Designing a minibinder against a secreted Zn-dependent protease from Pseudoxanthomonas

An exposed strand edge poses a double chemical problem: its backbone needs hydrogen-bond partners, while the mix of greasy and charged side chains around it needs a complementary surface. Such a site, on a secreted Zn-dependent protease from Pseudoxanthomonas, was the target for a 90-residue minibinder. All structures and binding outcomes here were computed rather than measured.

Target sequence: MSVSTPSTEPGARAIVVDIQHELRWWREHYQQTGRGGFAQAEPTLKFAYDSYLLHPHERLHALWPDIHRRYALLPAHEQLGRAQAERIIAEVWQHIHGDAPTA

Starting binder: SIIRLDDLSPDDAQSARLIIRFLSAMRRGEGVKSLRDFVRRLSPAERAEYADAIDDLIARGQFRILSATPDGALFEVRFRGRTLRVALLN

Predicted starting complex, target first:
């Protein structure tokens, strides 16, 4: 069994996410854990996926300066406080990677 | 979380492959201006291979660039009720 990225020509890498599917998963996750605020978190969740897709093999801690710079470019009404945004972004990274080494 | 092409229906996977090829050509600066332009450049064999995907994406596909950096580009693609984020990495 192979974990495949989308089929691409040699010399180029492509990574694909169905963002509607992922956001449905997060909406259900917020509901199941009793956690409010999915609507307010949605732009940050999208941003986290977009950030991951551009750097899928990088460690998150190395990316924080770039992430902070780009997050600040979002419309102000889409932004959360830094600590909350960082938690959401880290949760997305952990969810995508799945498991015990990051816990 | 990350879509594996093998997890899509055969038709959706074929469409995703065509989108990836098109965006890659655009990113590499091959003078490709639109999906129609890219399709026009395909060989007869390639057009036959992707015939259903071509019809679907030209008729109903919507795509736009979300971000471009020296290391890659991120696109949003909508088709068949899906909203895909496609990242092309250098």
């Amino acid at each position: 069994m192979s974990v495949s990225t989308p089929s691409t020509e040699p010399g180029a890498r492509a990574i694909v996410v169905d963002i509607q599917h992922e956001l449905r998963w997060w909406r259900e996750h917020y509901q199941q854990t009793g956690r409010g605020g999915f609507a307010q978190a949605e732009p940050t969740l999208k941003f986290a996926y977009d950030s991951y897709l551009l750097h899928p093999h990088e460690r998150l801690h190395a990316l924080w300066p770039d992430i902070h710079r780009r997050y600040a470019l979002l419309p102000a009404h889409e932004q959360l406080g830094r600590a909350q945004a960082e938690r959401i972004i880290a949760e997305v990274w952990q969810h995508i990677h799945g498991d015990a080494p990051t816990a | 979380s990350i879509i594996r092409l093998d997890d899509l229906s055969p038709d959706d996977a074929q469409s995703a492959r065509l989108i990836i090829r098109f965006l890659s050509a655009m990113r590499r600066g091959e003078g490709v201006k639109s999906l129609r332009d890219f399709v026009r450049r395909l060989s007869p064999a390639e057009r036959a291979e992707y015939a259903d995907a071509i019809d679907d994406l030209i008729a109903r596909g919507q795509f736009r660039i979300l971000s471009a950096t020296p290391d890659g580009a991120l696109f949003e693609v909508r088709f068949r009720g899906r909203t895909l984020r496609v990242a092309l990495l250098n």

At the start, the binder's third strand paired with the target backbone from Arg13 to Ile19. Binder Leu84 and Val86 covered target Val16, while binder Leu74, Ala87 and Leu89 met a helical patch formed by target Leu53 and Leu54. Each candidate was made from the working design, meaning the best binder so far.

Candidate 1. The predicted result of combining p.Leu74Phe, p.Thr83Trp and p.Leu89Met was a setback. In the second strand, Phe74 lost contact with target Asp50. In the third, Trp83 gave up threonine's hydrogen bonds to target Ile19 and Gln20, and Met89 traded target Leu54 and Pro56 for His57. The binder also shifted. Frayed strand pairing was a plausible cause, but no single mutation could be blamed.

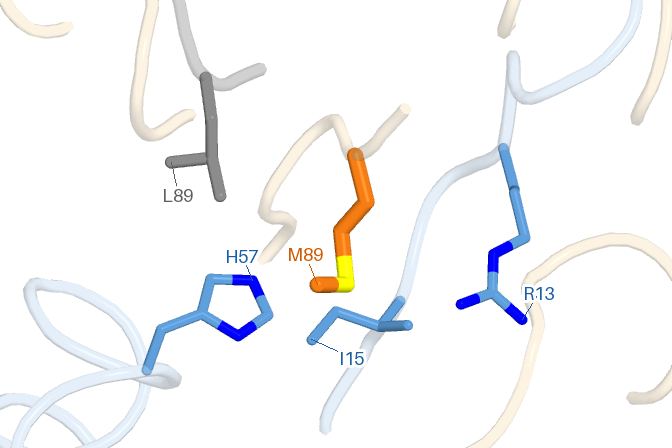
Mutation p.Leu89Met, with the old binder overlaid on the new pose, shows the old side chain in gray, the new in orange, and target Arg13, Ile15 and His57 in blue. These views use one predicted model apiece and draw its polar contacts as dashes; a bond that most other predictions lack is treated as absent in the text.

Candidate 2. After p.Arg4Lys, predicted affinity was maintained. Either residue in this binder loop only grazed target Ser2 and Ser4, and the positive charge was preserved. A salt bridge from binder Arg21 to target Glu9 disappeared without evident cost. The working design kept Arg4.

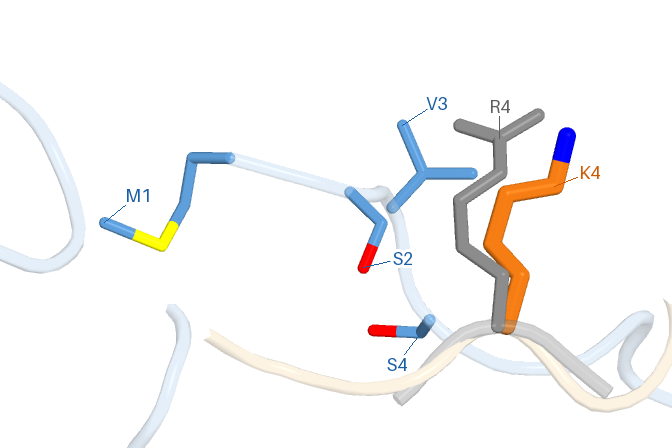
Mutation p.Arg4Lys is shown beside target Met1 through Ser4.

Candidate 3. With p.Arg85Glu, the binder was expected to bind about as tightly. This third-strand residue kept its backbone hydrogen bond to target Val17 but exchanged a salt bridge with target Asp50 for one with Lys46. The new pairing may have offset repulsion from Asp50 and lost contact with target Leu53. Arg85 stayed.

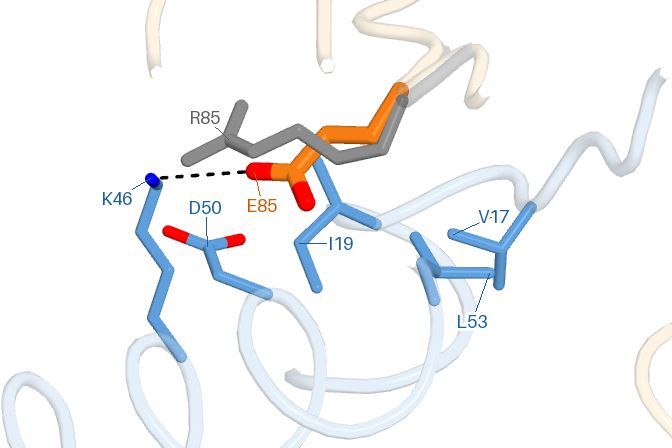
Mutation p.Arg85Glu is shown with target Val17, Lys46, Asp50 and Leu53.

Candidate 4. Compared with the working design, the binder carrying p.Ala16Leu showed a gain in predicted affinity. Alanine in the first helix had made no steady target contact, whereas leucine reached target Val16, probably burying more of that nonpolar side chain. The bridge from binder Arg21 to target Glu9 again proved dispensable. The mutation was carried forward.

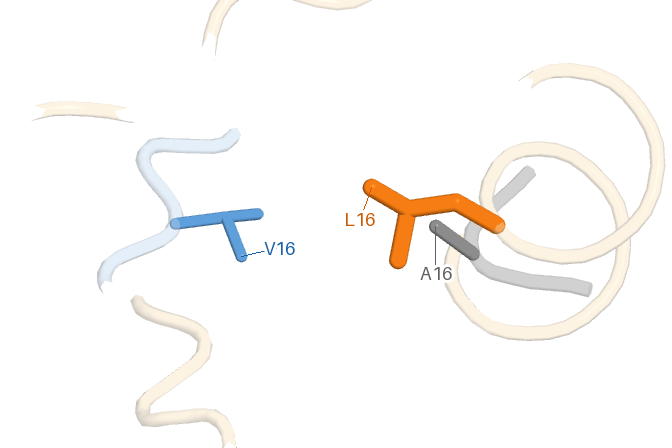
Mutation p.Ala16Leu is shown beside target Val16.

Candidate 5. For p.Ser67Phe, the computed verdict was a setback. Serine in the first strand had only brushed target Leu54, while phenylalanine lay against both Leu54 and Arg70. However, binder Leu74 lost target Leu54, and binder Leu16 lost target Val16. The ring seemed to gain its contacts at the expense of established ones.

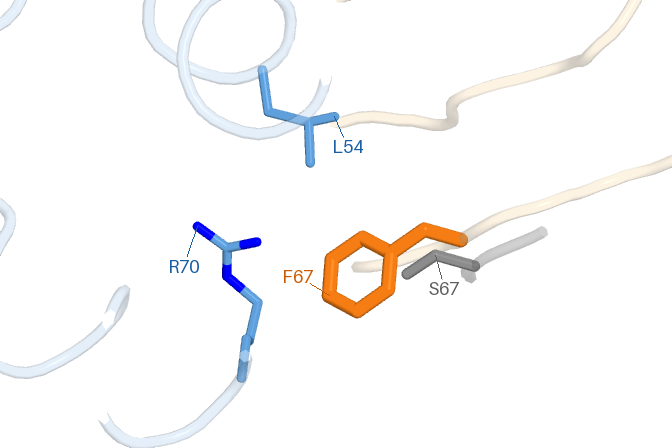
Mutation p.Ser67Phe is shown with target Leu54 and Arg70.

Candidate 6. After p.Ala87Ile, predicted affinity worsened sharply. Alanine in the third strand had rested on target Leu53. Isoleucine kept the backbone bond to target Ile15 and added packing against Ile15 and Leu54, but binder Leu89 lost those same partners. A branched side chain probably crowded a space suited to a methyl group.

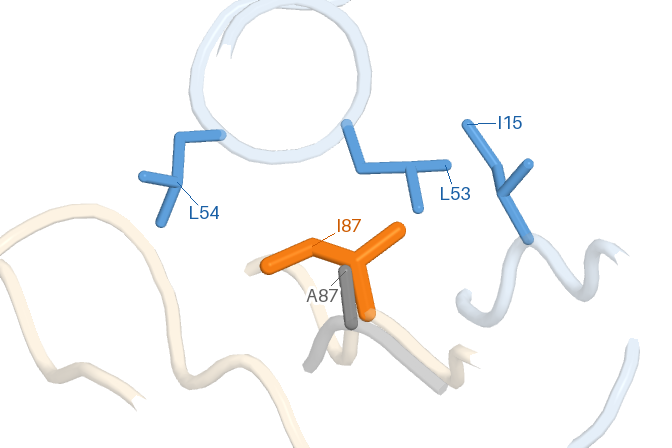
Mutation p.Ala87Ile is shown among target Ile15, Leu53 and Leu54.

Candidate 7. With p.Leu42Phe, the binder was expected to bind more tightly. Neither residue at this loop position touched the target steadily, so the contacts did not explain the gain, though an effect on the binder's own fold was possible. Phe42 joined Leu16 in the working design.

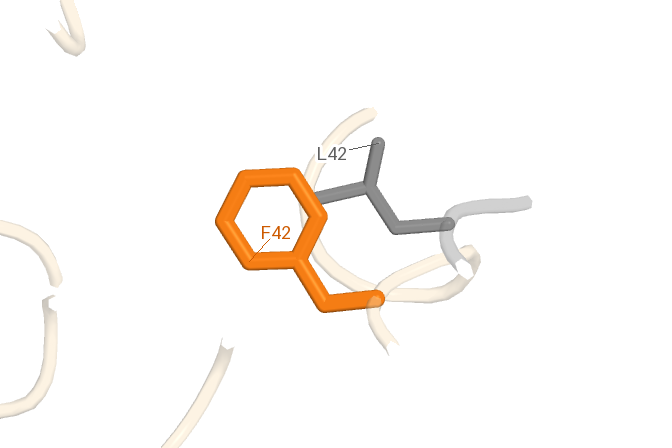
Mutation p.Leu42Phe is shown with no target residue near enough to draw.

Candidate 8. Relative to the working design, p.Leu88Phe brought essentially no change in predicted affinity. Both side chains at this third-strand position leaned on target Ala14, so the ring found no new partner. Neighboring binder Leu89 lost its backbone bond to target Arg13. The mutation was not kept.

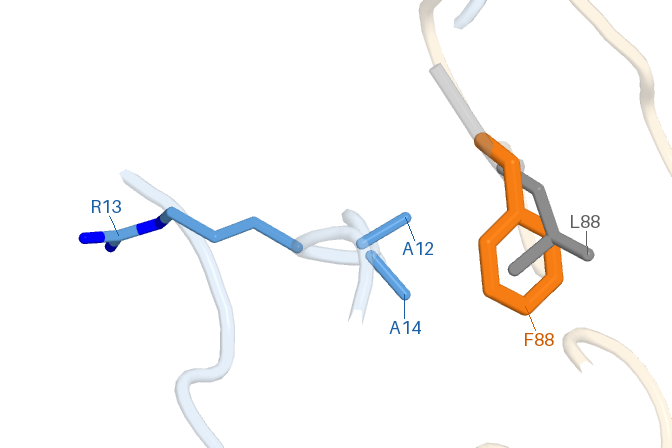
Mutation p.Leu88Phe is shown beside target Ala12, Arg13 and Ala14.

Candidate 9. The prediction for p.Leu84Phe was a setback. Like leucine, the ring contacted target Val16 and Asp18 from the third strand. Binder Ile2 gained contact with target Tyr52, but binder Arg82 no longer lay against Asp18. The extra bulk may have disturbed the fit at this end of the strand.

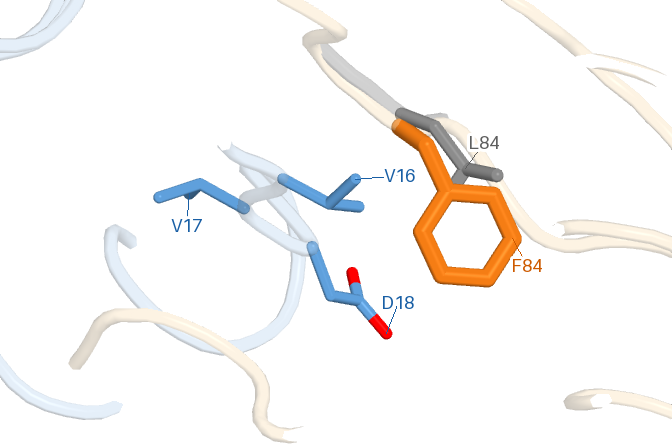
Mutation p.Leu84Phe is shown with target Val16, Val17 and Asp18.

Candidate 10. After p.Leu84Asn, modelled affinity worsened greatly. Asparagine still reached target Val16 but lost Asp18, against which binder Ile3 and Arg82 also stopped packing, and the binder moved on the target. A polar amide was probably a poor substitute for leucine's nonpolar surface.

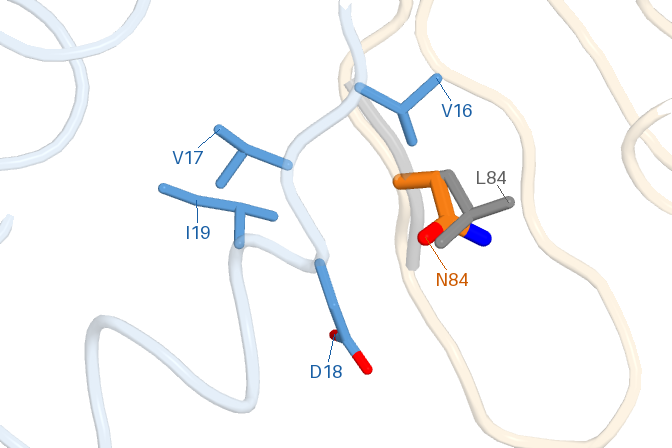
Mutation p.Leu84Asn is shown along target Val16 through Ile19.

Candidate 11. With p.Arg28His, the binder was expected to bind about as tightly as before. Arginine in the first helix had formed a salt bridge with target Glu9, whereas histidine merely skimmed target Ala12. Binder Arg21 came into contact with Glu9, so either it compensated or the bridge had contributed little. Arg28 stayed.

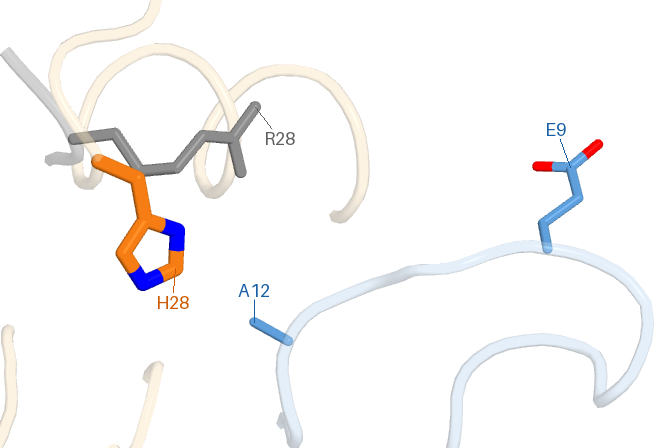
Mutation p.Arg28His is shown with target Glu9 and Ala12.

Candidate 12. Compared with the working design, the binder carrying p.Glu30Asp, p.Ala73Asp and p.Leu88Ile showed a gain in computed affinity. Loop residue 30 still had no steady target contact, and second-strand residue 73 still only grazed target Leu54. Ile88 replaced leucine's packing against target Ala14 with a light touch along Ala12 to Ala14, while binder Arg85 settled against target Val17. These small changes did not clearly explain the gain or single out one mutation. All three were carried forward.

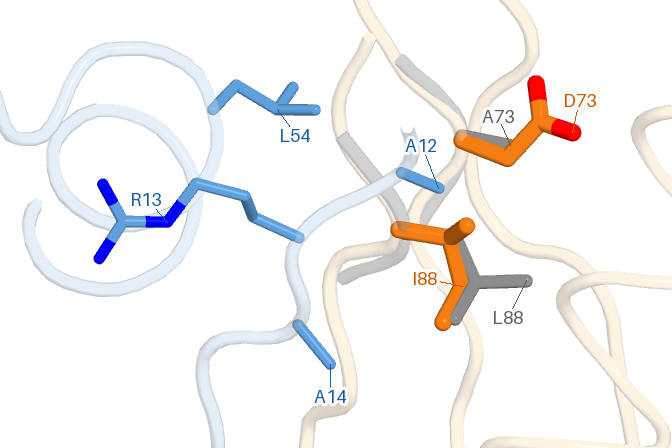
Mutations p.Leu88Ile and p.Ala73Asp are shown with target Ala12, Arg13, Ala14 and Leu54.

Candidate 13. For p.Ser1Leu, the predicted outcome was a setback. The binder's first residue remained only loosely near target Val16, Val17, Glu22, His95 and Ile96, and binder Arg85 lost its packing against Val17. Leucine apparently added greasy surface without finding a place to bury it.

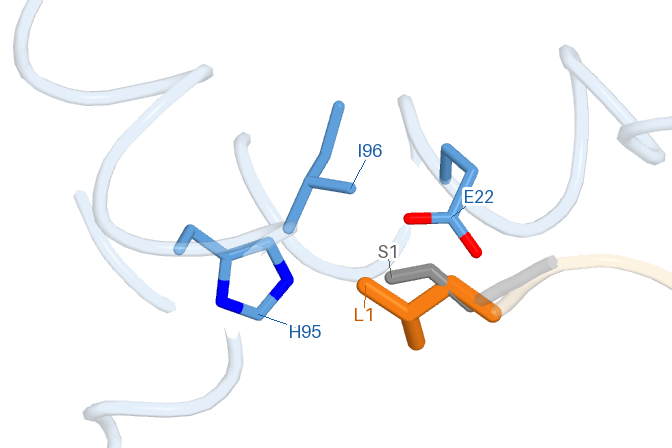
Mutation p.Ser1Leu is shown near target Glu22, His95 and Ile96.

Candidate 14. After p.Leu89Phe, predicted affinity worsened. The residue kept its backbone bond to target Arg13 and its contacts with Ile15 and Pro56, but the ring lay against target Arg13 and Ala14 instead of Leu54. Binder Leu74 also lost target Leu53, and binder Leu16 lost target Val16. Leucine seemed better shaped to span the target's strand and helix.

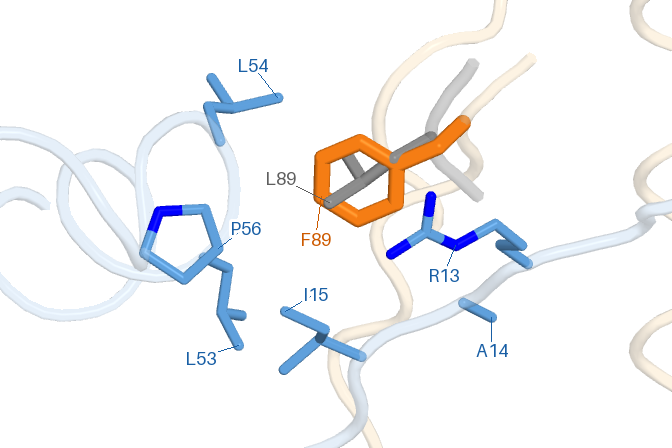
Mutation p.Leu89Phe is shown with target Arg13, Ala14, Ile15, Leu54 and Pro56.

Candidate 15. With p.Leu84Ile, the binder was expected to bind less tightly. Isoleucine retained target Val16 and Asp18 and added Val17, and binder Asn90 gained a hydrogen bond to target Arg13, so the contacts did not explain the loss. Together with the phenylalanine and asparagine results, it suggested that leucine's exact shape mattered here.

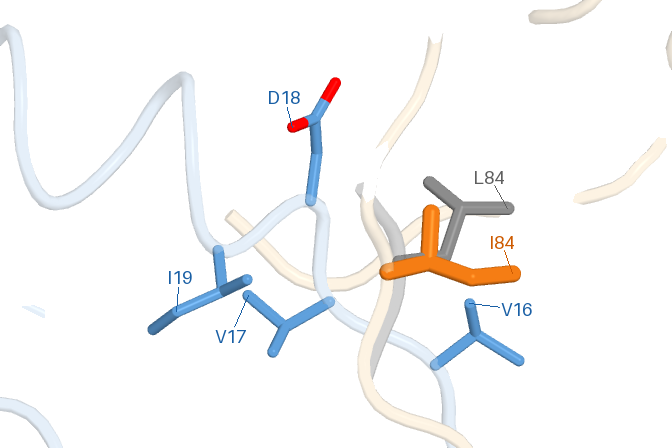
Mutation p.Leu84Ile is shown along target Val16 through Ile19.

Candidate 16. Against the working design, the binder carrying p.Arg85Trp showed no real change in predicted affinity. Tryptophan kept the backbone bond to target Val17 and spread across target Ile19, Lys46, Tyr49, Asp50 and Leu53. This broader contact, with a new hydrogen bond from binder Ser67 to Asp50, may have balanced the loss of arginine's salt bridge. The mutation was not adopted.

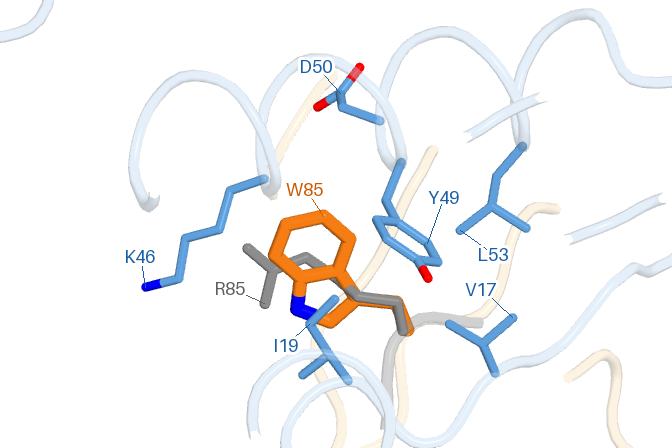
Mutation p.Arg85Trp is shown with target Ile19, Lys46, Tyr49, Asp50 and Leu53.

The best design overall was candidate 12, which carried p.Ala16Leu, p.Glu30Asp, p.Leu42Phe, p.Ala73Asp and p.Leu88Ile. It was predicted to bind far better than the starting binder, with a confidently modelled interface.

Final binder: SIIRLDDLSPDDAQSLRLIIRFLSAMRRGDGVKSLRDFVRRFSPAERAEYADAIDDLIARGQFRILSATPDGDLFEVRFRGRTLRVAILN

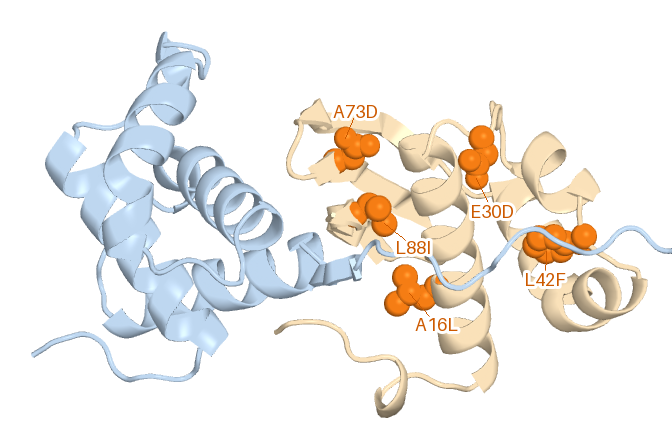
The whole final complex shows the target in pale blue, the binder in pale orange, and side chains that differ from the start as orange spheres.

For this target, the predictions favored a paired strand, with binder residues 83, 85, 87 and 89 bonded to the backbones of target Ile19, Val17, Ile15 and Arg13, respectively. Along that strand they preferred a small alanine at 87 and leucines at 84 and 89. Nonpolar cover surrounded it: binder Ile3, Leu16 and Val86 over target Val16, and binder Leu74 over target Leu53 and Leu54. Binder Phe42 helped without steady target contact.

Charge appeared more negotiable. Binder Arg82 retained its salt bridge to target Asp18, but position 85 accepted arginine, glutamate or tryptophan, and bridges to target Glu9 were expendable. The predictions argued most strongly against isoleucine at binder position 87 and a polar asparagine at 84. They also disfavored phenylalanine at 67, 84 or 89, isoleucine at 84, and leucine at the N-terminus. Added bulk was favored where it reached nonpolar target surface without displacing the packing already there.